Designing a minibinder against the archaeal ribonuclease VapC9

How can a small helical protein cover a surface where aromatic and aliphatic side chains lie among flexible lysines and exposed backbone groups? This site on the archaeal ribonuclease VapC9 poses the problem of burying nonpolar surface without stranding polar atoms away from water. Every structure and every effect on binding described here is computed, not measured.

Target sequence: MKKILLDANFLLLPFESKLDLFGEIERIVGEPHSFFTTKSVKLELERFADLKNKKAVAAGCALSYLLPKIALIEDAGYADDSLFALAKKEKFIVCTNDAGLRSRLRAEKIPTIIMRNHKLALL

Starting binder: DEEAKEDFRLIERLIEIVKEVSKDDKKVKKRMKKNIITYIKDILKESKNEKNKEKYKKLLEIAEKL

Each variant makes substitutions in the template, the best binder so far, and is compared with it. The starting binder is the first template.

1. The binder's Leu10, on helix 1, and Tyr39, on helix 2, both lie against target Lys54 and Val57, and Tyr39 also meets target Asn53. What happens with valine in place of Leu10 and tryptophan in place of Tyr39? Result: The variant ranks worse and is set aside. It has no reliable modelled pose. Shrinking one side chain while enlarging the other may spoil their shared fit around target Val57.

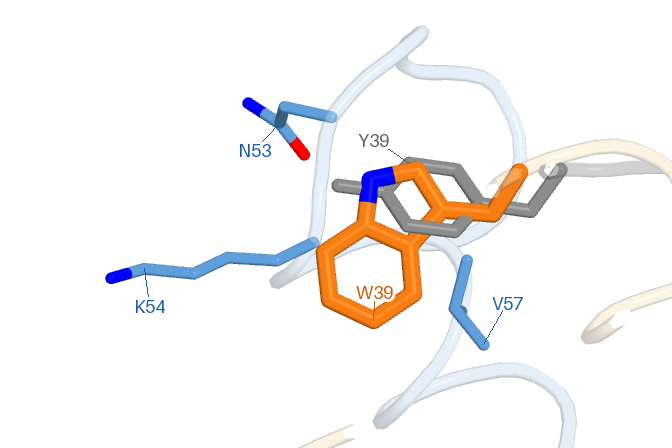
Tryptophan (orange) in place of Tyr39 (gray), beside target Asn53, Lys54 and Val57 (blue). Only one of the repeated predictions is pictured each time, with dashes for its possible hydrogen bonds; a bond that most other predictions lack is treated as absent in the text.

2. Binder Arg13, on helix 1, hydrogen-bonds to the backbone of target Pro14 and Ser17, while Met32, on helix 2, rests on target Cys61 and Tyr65. What follows from methionine in place of Arg13, tryptophan in place of Met32 and, beside target Val57, isoleucine in place of Leu10? Result: Binding is predicted to weaken, so the template stays. The placement is uncertain, but methionine cannot donate arginine's side-chain hydrogen bonds, which is one possible cost.

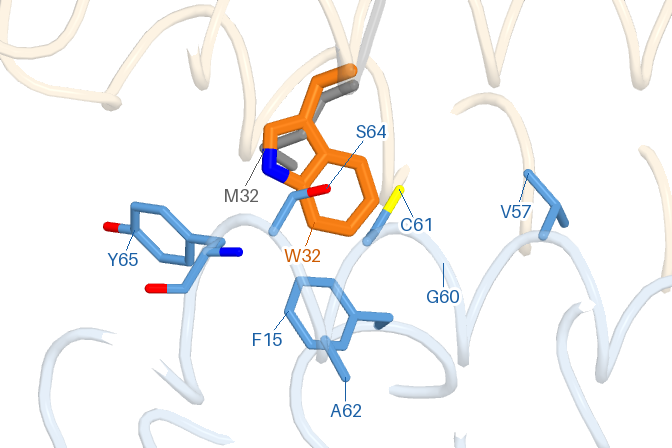
Tryptophan in place of Met32, overlaid on the template's pose near target Phe15, Cys61 and Tyr65.

3. On helix 2, binder Arg31 only grazes target Ser64, and Asp42 only grazes target Lys52. How does the binder fare with tyrosine in place of Arg31 and alanine in place of Asp42? Result: It is predicted to bind worse, and neither substitution is kept. No dependable structure emerges, and such faint original contacts do not explain the loss.

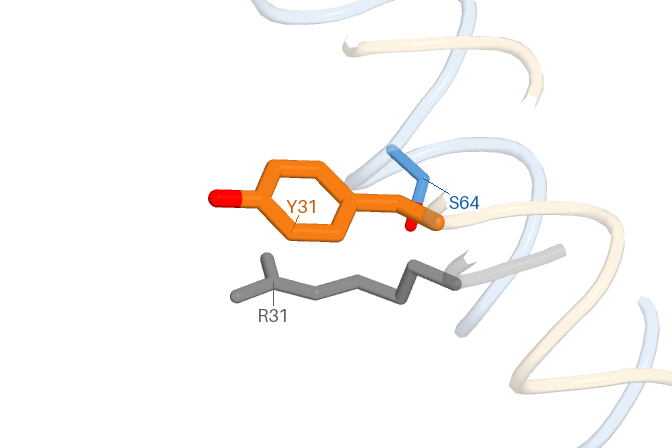
Tyrosine in place of Arg31, next to target Ser64.

4. On helix 1, binder Glu6 forms a salt bridge with target Lys54, Asp7 brushes that lysine, and Arg13 bonds to the target backbone. What comes of phenylalanine in place of Glu6, asparagine in place of Asp7 and tyrosine in place of Arg13? Result: The combination is predicted to destabilize the complex and is dropped. Its geometry is unresolved, though giving up both the salt bridge and arginine's hydrogen bonds is a plausible cause.

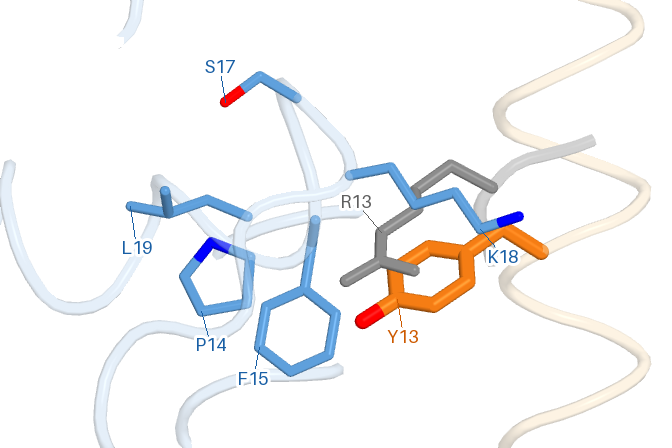
Tyrosine in place of Arg13, with target Pro14, Phe15, Ser17, Lys18 and Leu19.

5. Along binder helix 2, Val28 contacts target Ser64 and Tyr65, Met32 contacts target Cys61 and Tyr65, and Asp42 just reaches target Lys52. What is the effect of alanine in place of Val28 and glutamine in place of both Met32 and Asp42? Result: This variant ranks worse, leaving the template unchanged. Its contacts cannot be assigned with confidence. Smaller or more polar side chains may cover target Tyr65 less well.

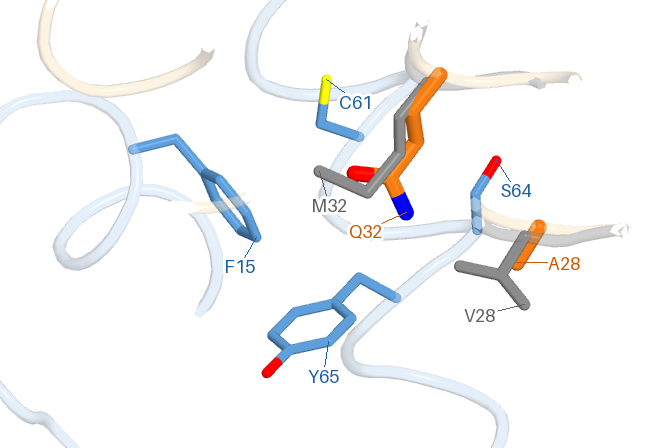
Glutamine in place of Met32 and alanine in place of Val28, overlaid on the template's pose by target Phe15, Cys61, Ser64 and Tyr65.

6. Binder Glu6 pairs with target Lys54, and Leu10 touches target Lys54 and Val57. What do tyrosine in place of Glu6 and phenylalanine in place of Leu10 do? Result: Predicted binding is about unchanged, and the template stays. Tyr6 hydrogen-bonds to the backbone of target Glu16, and Phe10 adds contacts with target Phe15, Glu16 and Ala58. These gains may be offset by losing the salt bridge and binder Leu14's contact with target Cys61.

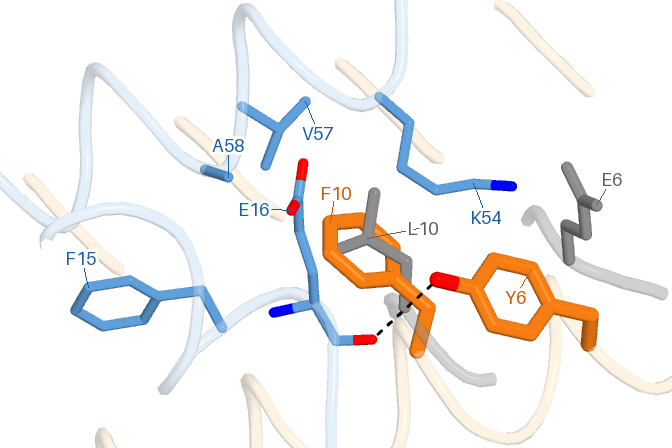
Phenylalanine in place of Leu10 and tyrosine in place of Glu6, with target Phe15, Glu16, Lys54, Val57 and Ala58.

7. Binder Leu14, on helix 1, sits against target Phe15, Val57 and Cys61, while Asp25, in a loop, makes no lasting target contact. What happens with alanine in place of Leu14 and glutamate in place of Asp25? Result: The variant is predicted to bind far more tightly and becomes the template. Ala14 only skims the target and Glu25 makes no steady contact, but the binder shifts. Its Arg9 now reaches target Ser17 and Lys18, while Glu6, Arg13 and Val21 each give up contact. Leucine may have been too bulky to let the helix settle, although the two substitutions are not tested apart.

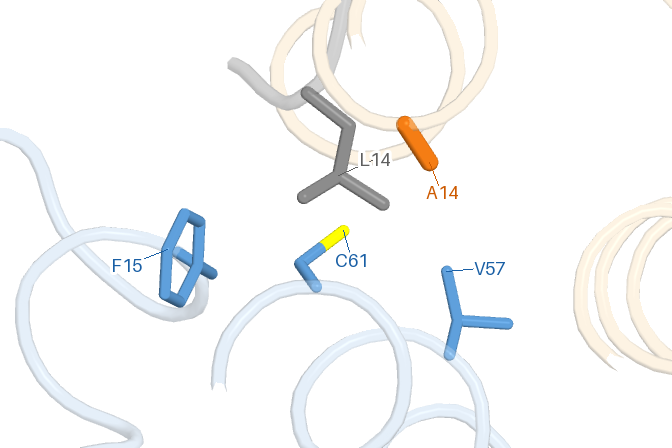
Alanine in place of Leu14, facing target Phe15, Val57 and Cys61.

8. Binder Ile17, on helix 1, now lies against target Phe15, Cys61 and Tyr65, and Asp42 grazes target Lys52. How do leucine in place of Ile17 and histidine in place of Asp42 compare? Result: They are predicted to weaken binding greatly and are discarded. Leu17 keeps the same partners, and His42 has no steady one. Binder Arg9 leaves target Ser17, and binder Arg31 loses a salt bridge to target Glu46. Altered branching might nudge the helices, but the contacts leave the cause unclear.

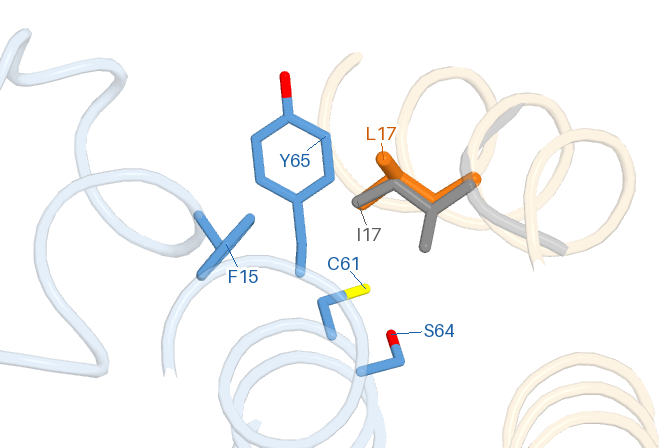
Leucine in place of Ile17, among target Phe15, Cys61, Ser64 and Tyr65.

9. On helix 2, binder Asn35 hydrogen-bonds to the backbone of target Ala49 and Ala56, and Tyr39 rests on target Asn53, Lys54 and Val57. What follows from tyrosine in place of Asn35 and phenylalanine in place of Tyr39? Result: The pair is predicted to strengthen binding and enters the template. Tyr35 covers target Ala49 and Gly60, while Phe39 keeps the old partners. Binder Ile17, Val21 and Val28 gain contacts as Arg9 loses its own. Because glycine has no side chain, it may leave room for a ring, though either substitution could contribute.

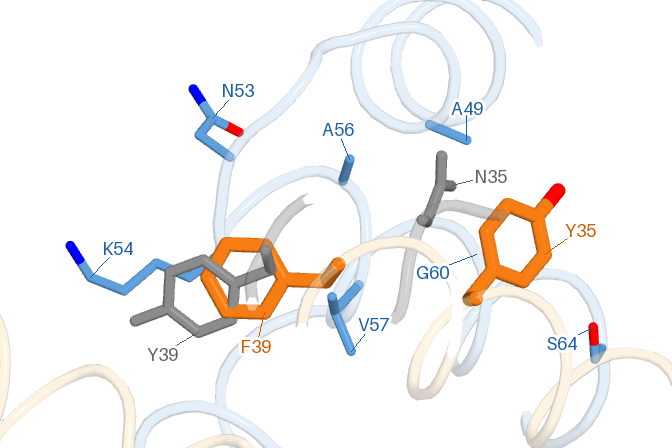
Tyrosine in place of Asn35 and phenylalanine in place of Tyr39, near target Ala49, Asn53, Lys54, Val57 and Gly60.

10. On helix 1, binder Ala14 lightly touches target Phe15, Val57 and Cys61, and Glu20 brushes target Tyr65. What comes of arginine in place of Ala14 and glutamine in place of Glu20? Result: The variant ranks far worse and is dropped. Arg14 hydrogen-bonds to the backbone of target Phe15 and Lys54, but Gln20 has no steady partner, and binder Leu10, Arg13 and Ile17 each lose a contact. Crowding a long, charged side chain into a nonpolar patch probably costs more than the bonds repay.

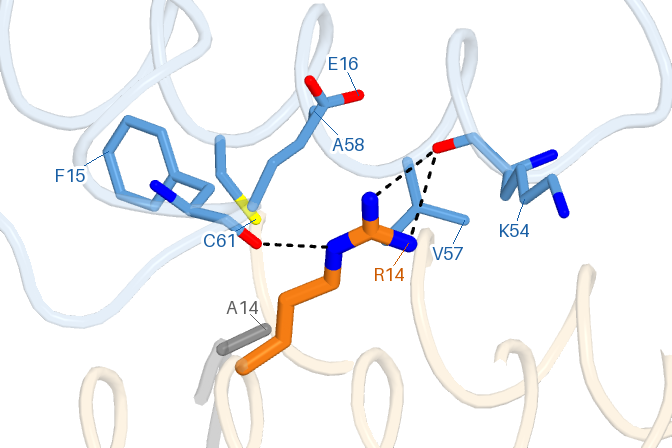
Arginine in place of Ala14, with target Phe15, Lys54, Val57, Ala58 and Cys61.

11. Binder Tyr35 covers target Ala49 and Gly60, and its helix 2 neighbor Ile36 skims target Val57 and Cys61. What is the effect of alanine in place of Tyr35 and leucine in place of Ile36? Result: Much weaker binding is predicted, so the template holds. No trustworthy pose is available, but removing the ring would presumably uncover the surface around target Gly60.

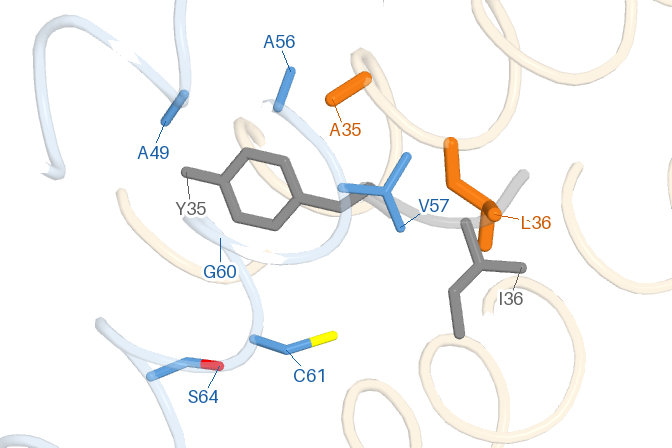
Alanine in place of Tyr35 and leucine in place of Ile36, near target Ala49, Val57, Gly60 and Cys61.

12. Binder Ala14 just reaches target Phe15, Val57 and Cys61, and Phe39 lies on target Asn53, Lys54 and Val57. What happens with leucine in place of Ala14 and lysine in place of Phe39? Result: The variant is predicted to bind far worse and is not kept. Its placement is uncertain. Leucine may bring back crowding, and lysine would put a positive charge near target Lys54.

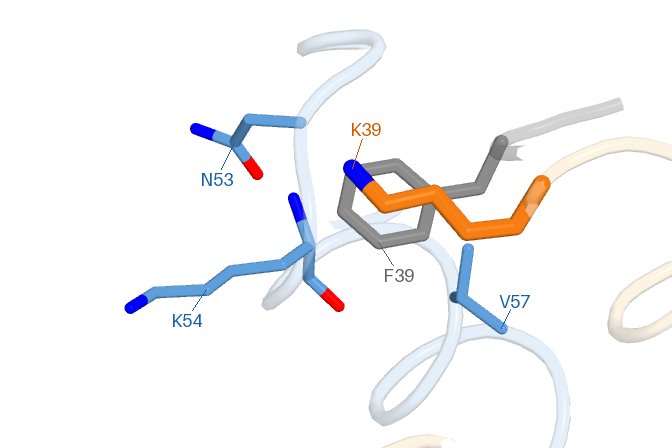
Lysine in place of Phe39, beside target Asn53, Lys54 and Val57.

13. Binder Arg13 now bonds to the backbone of target Pro14 and Leu19, and the binder's own Glu16, also on helix 1, grazes target Lys18. What do tyrosine in place of Arg13 and glutamine in place of Glu16 do? Result: They are predicted to destabilize the complex severely and are rejected. No clear pose emerges. Tyrosine probably cannot span several backbone carbonyls as arginine can, a reading consistent with variants 2 and 4.

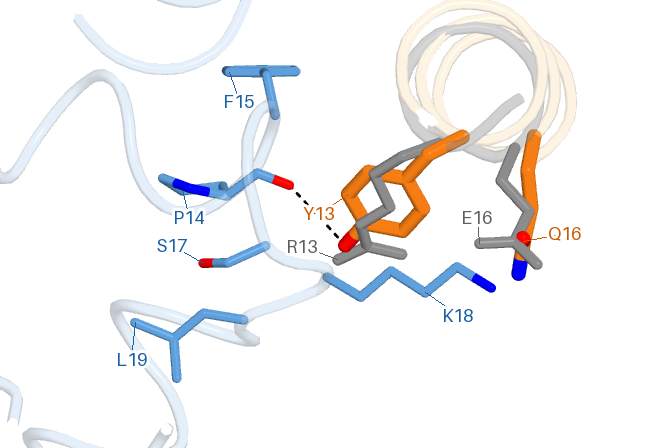
Tyrosine in place of Arg13 and glutamine in place of binder Glu16, with target Pro14, Phe15, Ser17, Lys18 and Leu19.

14. Binder Asp7 brushes target Lys54, and Tyr35 rests on target Ala49 and Gly60. How does the binder fare with leucine in place of Asp7 and glutamate in place of Tyr35? Result: It ranks far worse, and the template remains. The new contacts are uncertain, but a carboxylate seems poorly suited to a patch with no countercharge on its alanine or glycine.

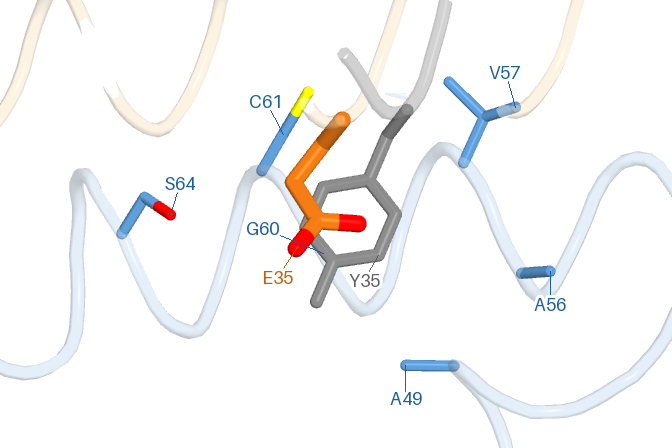
Glutamate in place of Tyr35, near target Ala49, Ala56, Val57 and Gly60.

15. Binder Asp7 brushes target Lys54, Ala14 skims target Phe15, Val57 and Cys61, and Asp42 now has no steady partner. What follows from asparagine in place of Asp7, valine in place of Ala14 and tyrosine in place of Asp42? Result: The variant is predicted to bind better and becomes the template. Val14 fits against target Phe15 and Cys61, Tyr42 lies on target Lys52, and Asn7 stays peripheral. Binder Ile17, Val28 and Met32 each lose a contact. Valine may fill space without leucine's crowding, but the new tyrosine could equally explain the gain.

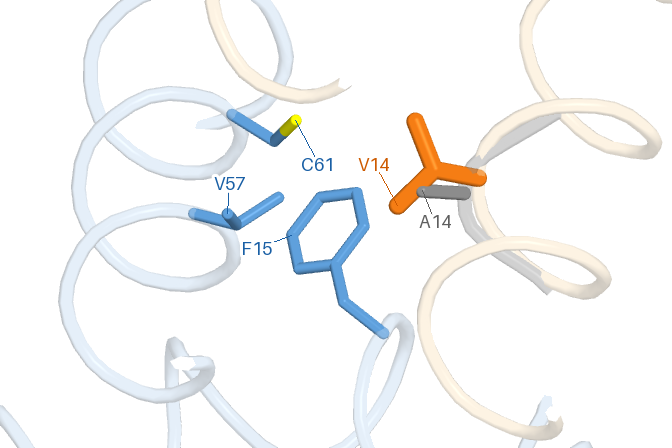
Valine in place of Ala14, facing target Phe15, Val57 and Cys61.

16. Along binder helix 2, Tyr35 meets target Gly60, Phe39 meets target Asn53, Lys54 and Val57, and Tyr42 meets target Lys52. What comes of leucine in place of Tyr35, tyrosine in place of Phe39 and arginine in place of Tyr42? Result: The variant ranks about level, so the template stays. All three positions keep their partners, Leu35 adds target Cys61, and Tyr39 hydrogen-bonds to the backbone of target Lys54. These side chains may be comparable alternatives, or their gains and losses may cancel.

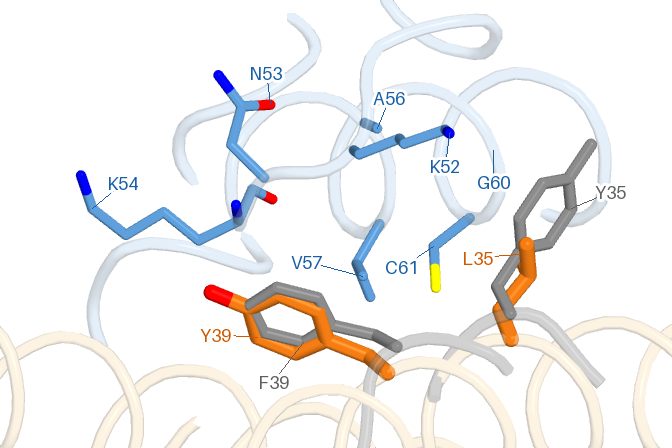
Tyrosine in place of Phe39 and leucine in place of Tyr35, with target Asn53, Lys54, Val57, Gly60 and Cys61.

The best design overall is variant 15, which carries Asn7, Val14, Glu25, Tyr35, Phe39 and Tyr42. It ranks far better than the starting binder, and its interface is predicted with confidence.

Final binder: DEEAKENFRLIERVIEIVKEVSKDEKKVKKRMKKYIITFIKYILKESKNEKNKEKYKKLLEIAEKL

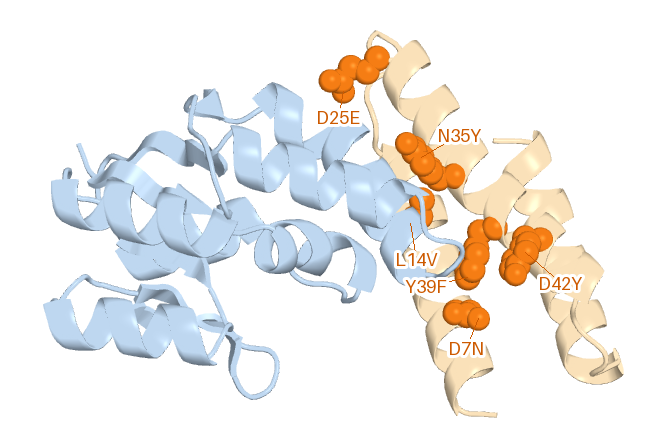
The whole final complex, with the target pale blue, the binder pale orange and side chains that differ from the start as orange spheres.

What does VapC9 want from a binder? The predictions favor nonpolar cover over target Phe15, Val57, Cys61 and Tyr65, supplied by binder Leu10, Val14, Ile17, Val21, Val28, Met32 and Phe39. On the binder, they prefer a small nonpolar side chain at position 14, a sizeable uncharged one such as tyrosine or leucine at 35, and an aromatic ring at 39. At the rim, the best design has Arg13 bonded to the target backbone, Glu6 paired with target Lys54, Arg31 against target Ser64 and Tyr42 along target Lys52.

The predictions disfavor variants with leucine or arginine at binder position 14, leucine at 17, alanine or glutamate at 35, or lysine or tryptophan at 39, as well as those that replace Arg13 or Met32. Every variant combines substitutions, so each of these preferences is an inference. Together they favor side chains sized to the available space over those that simply add contacts.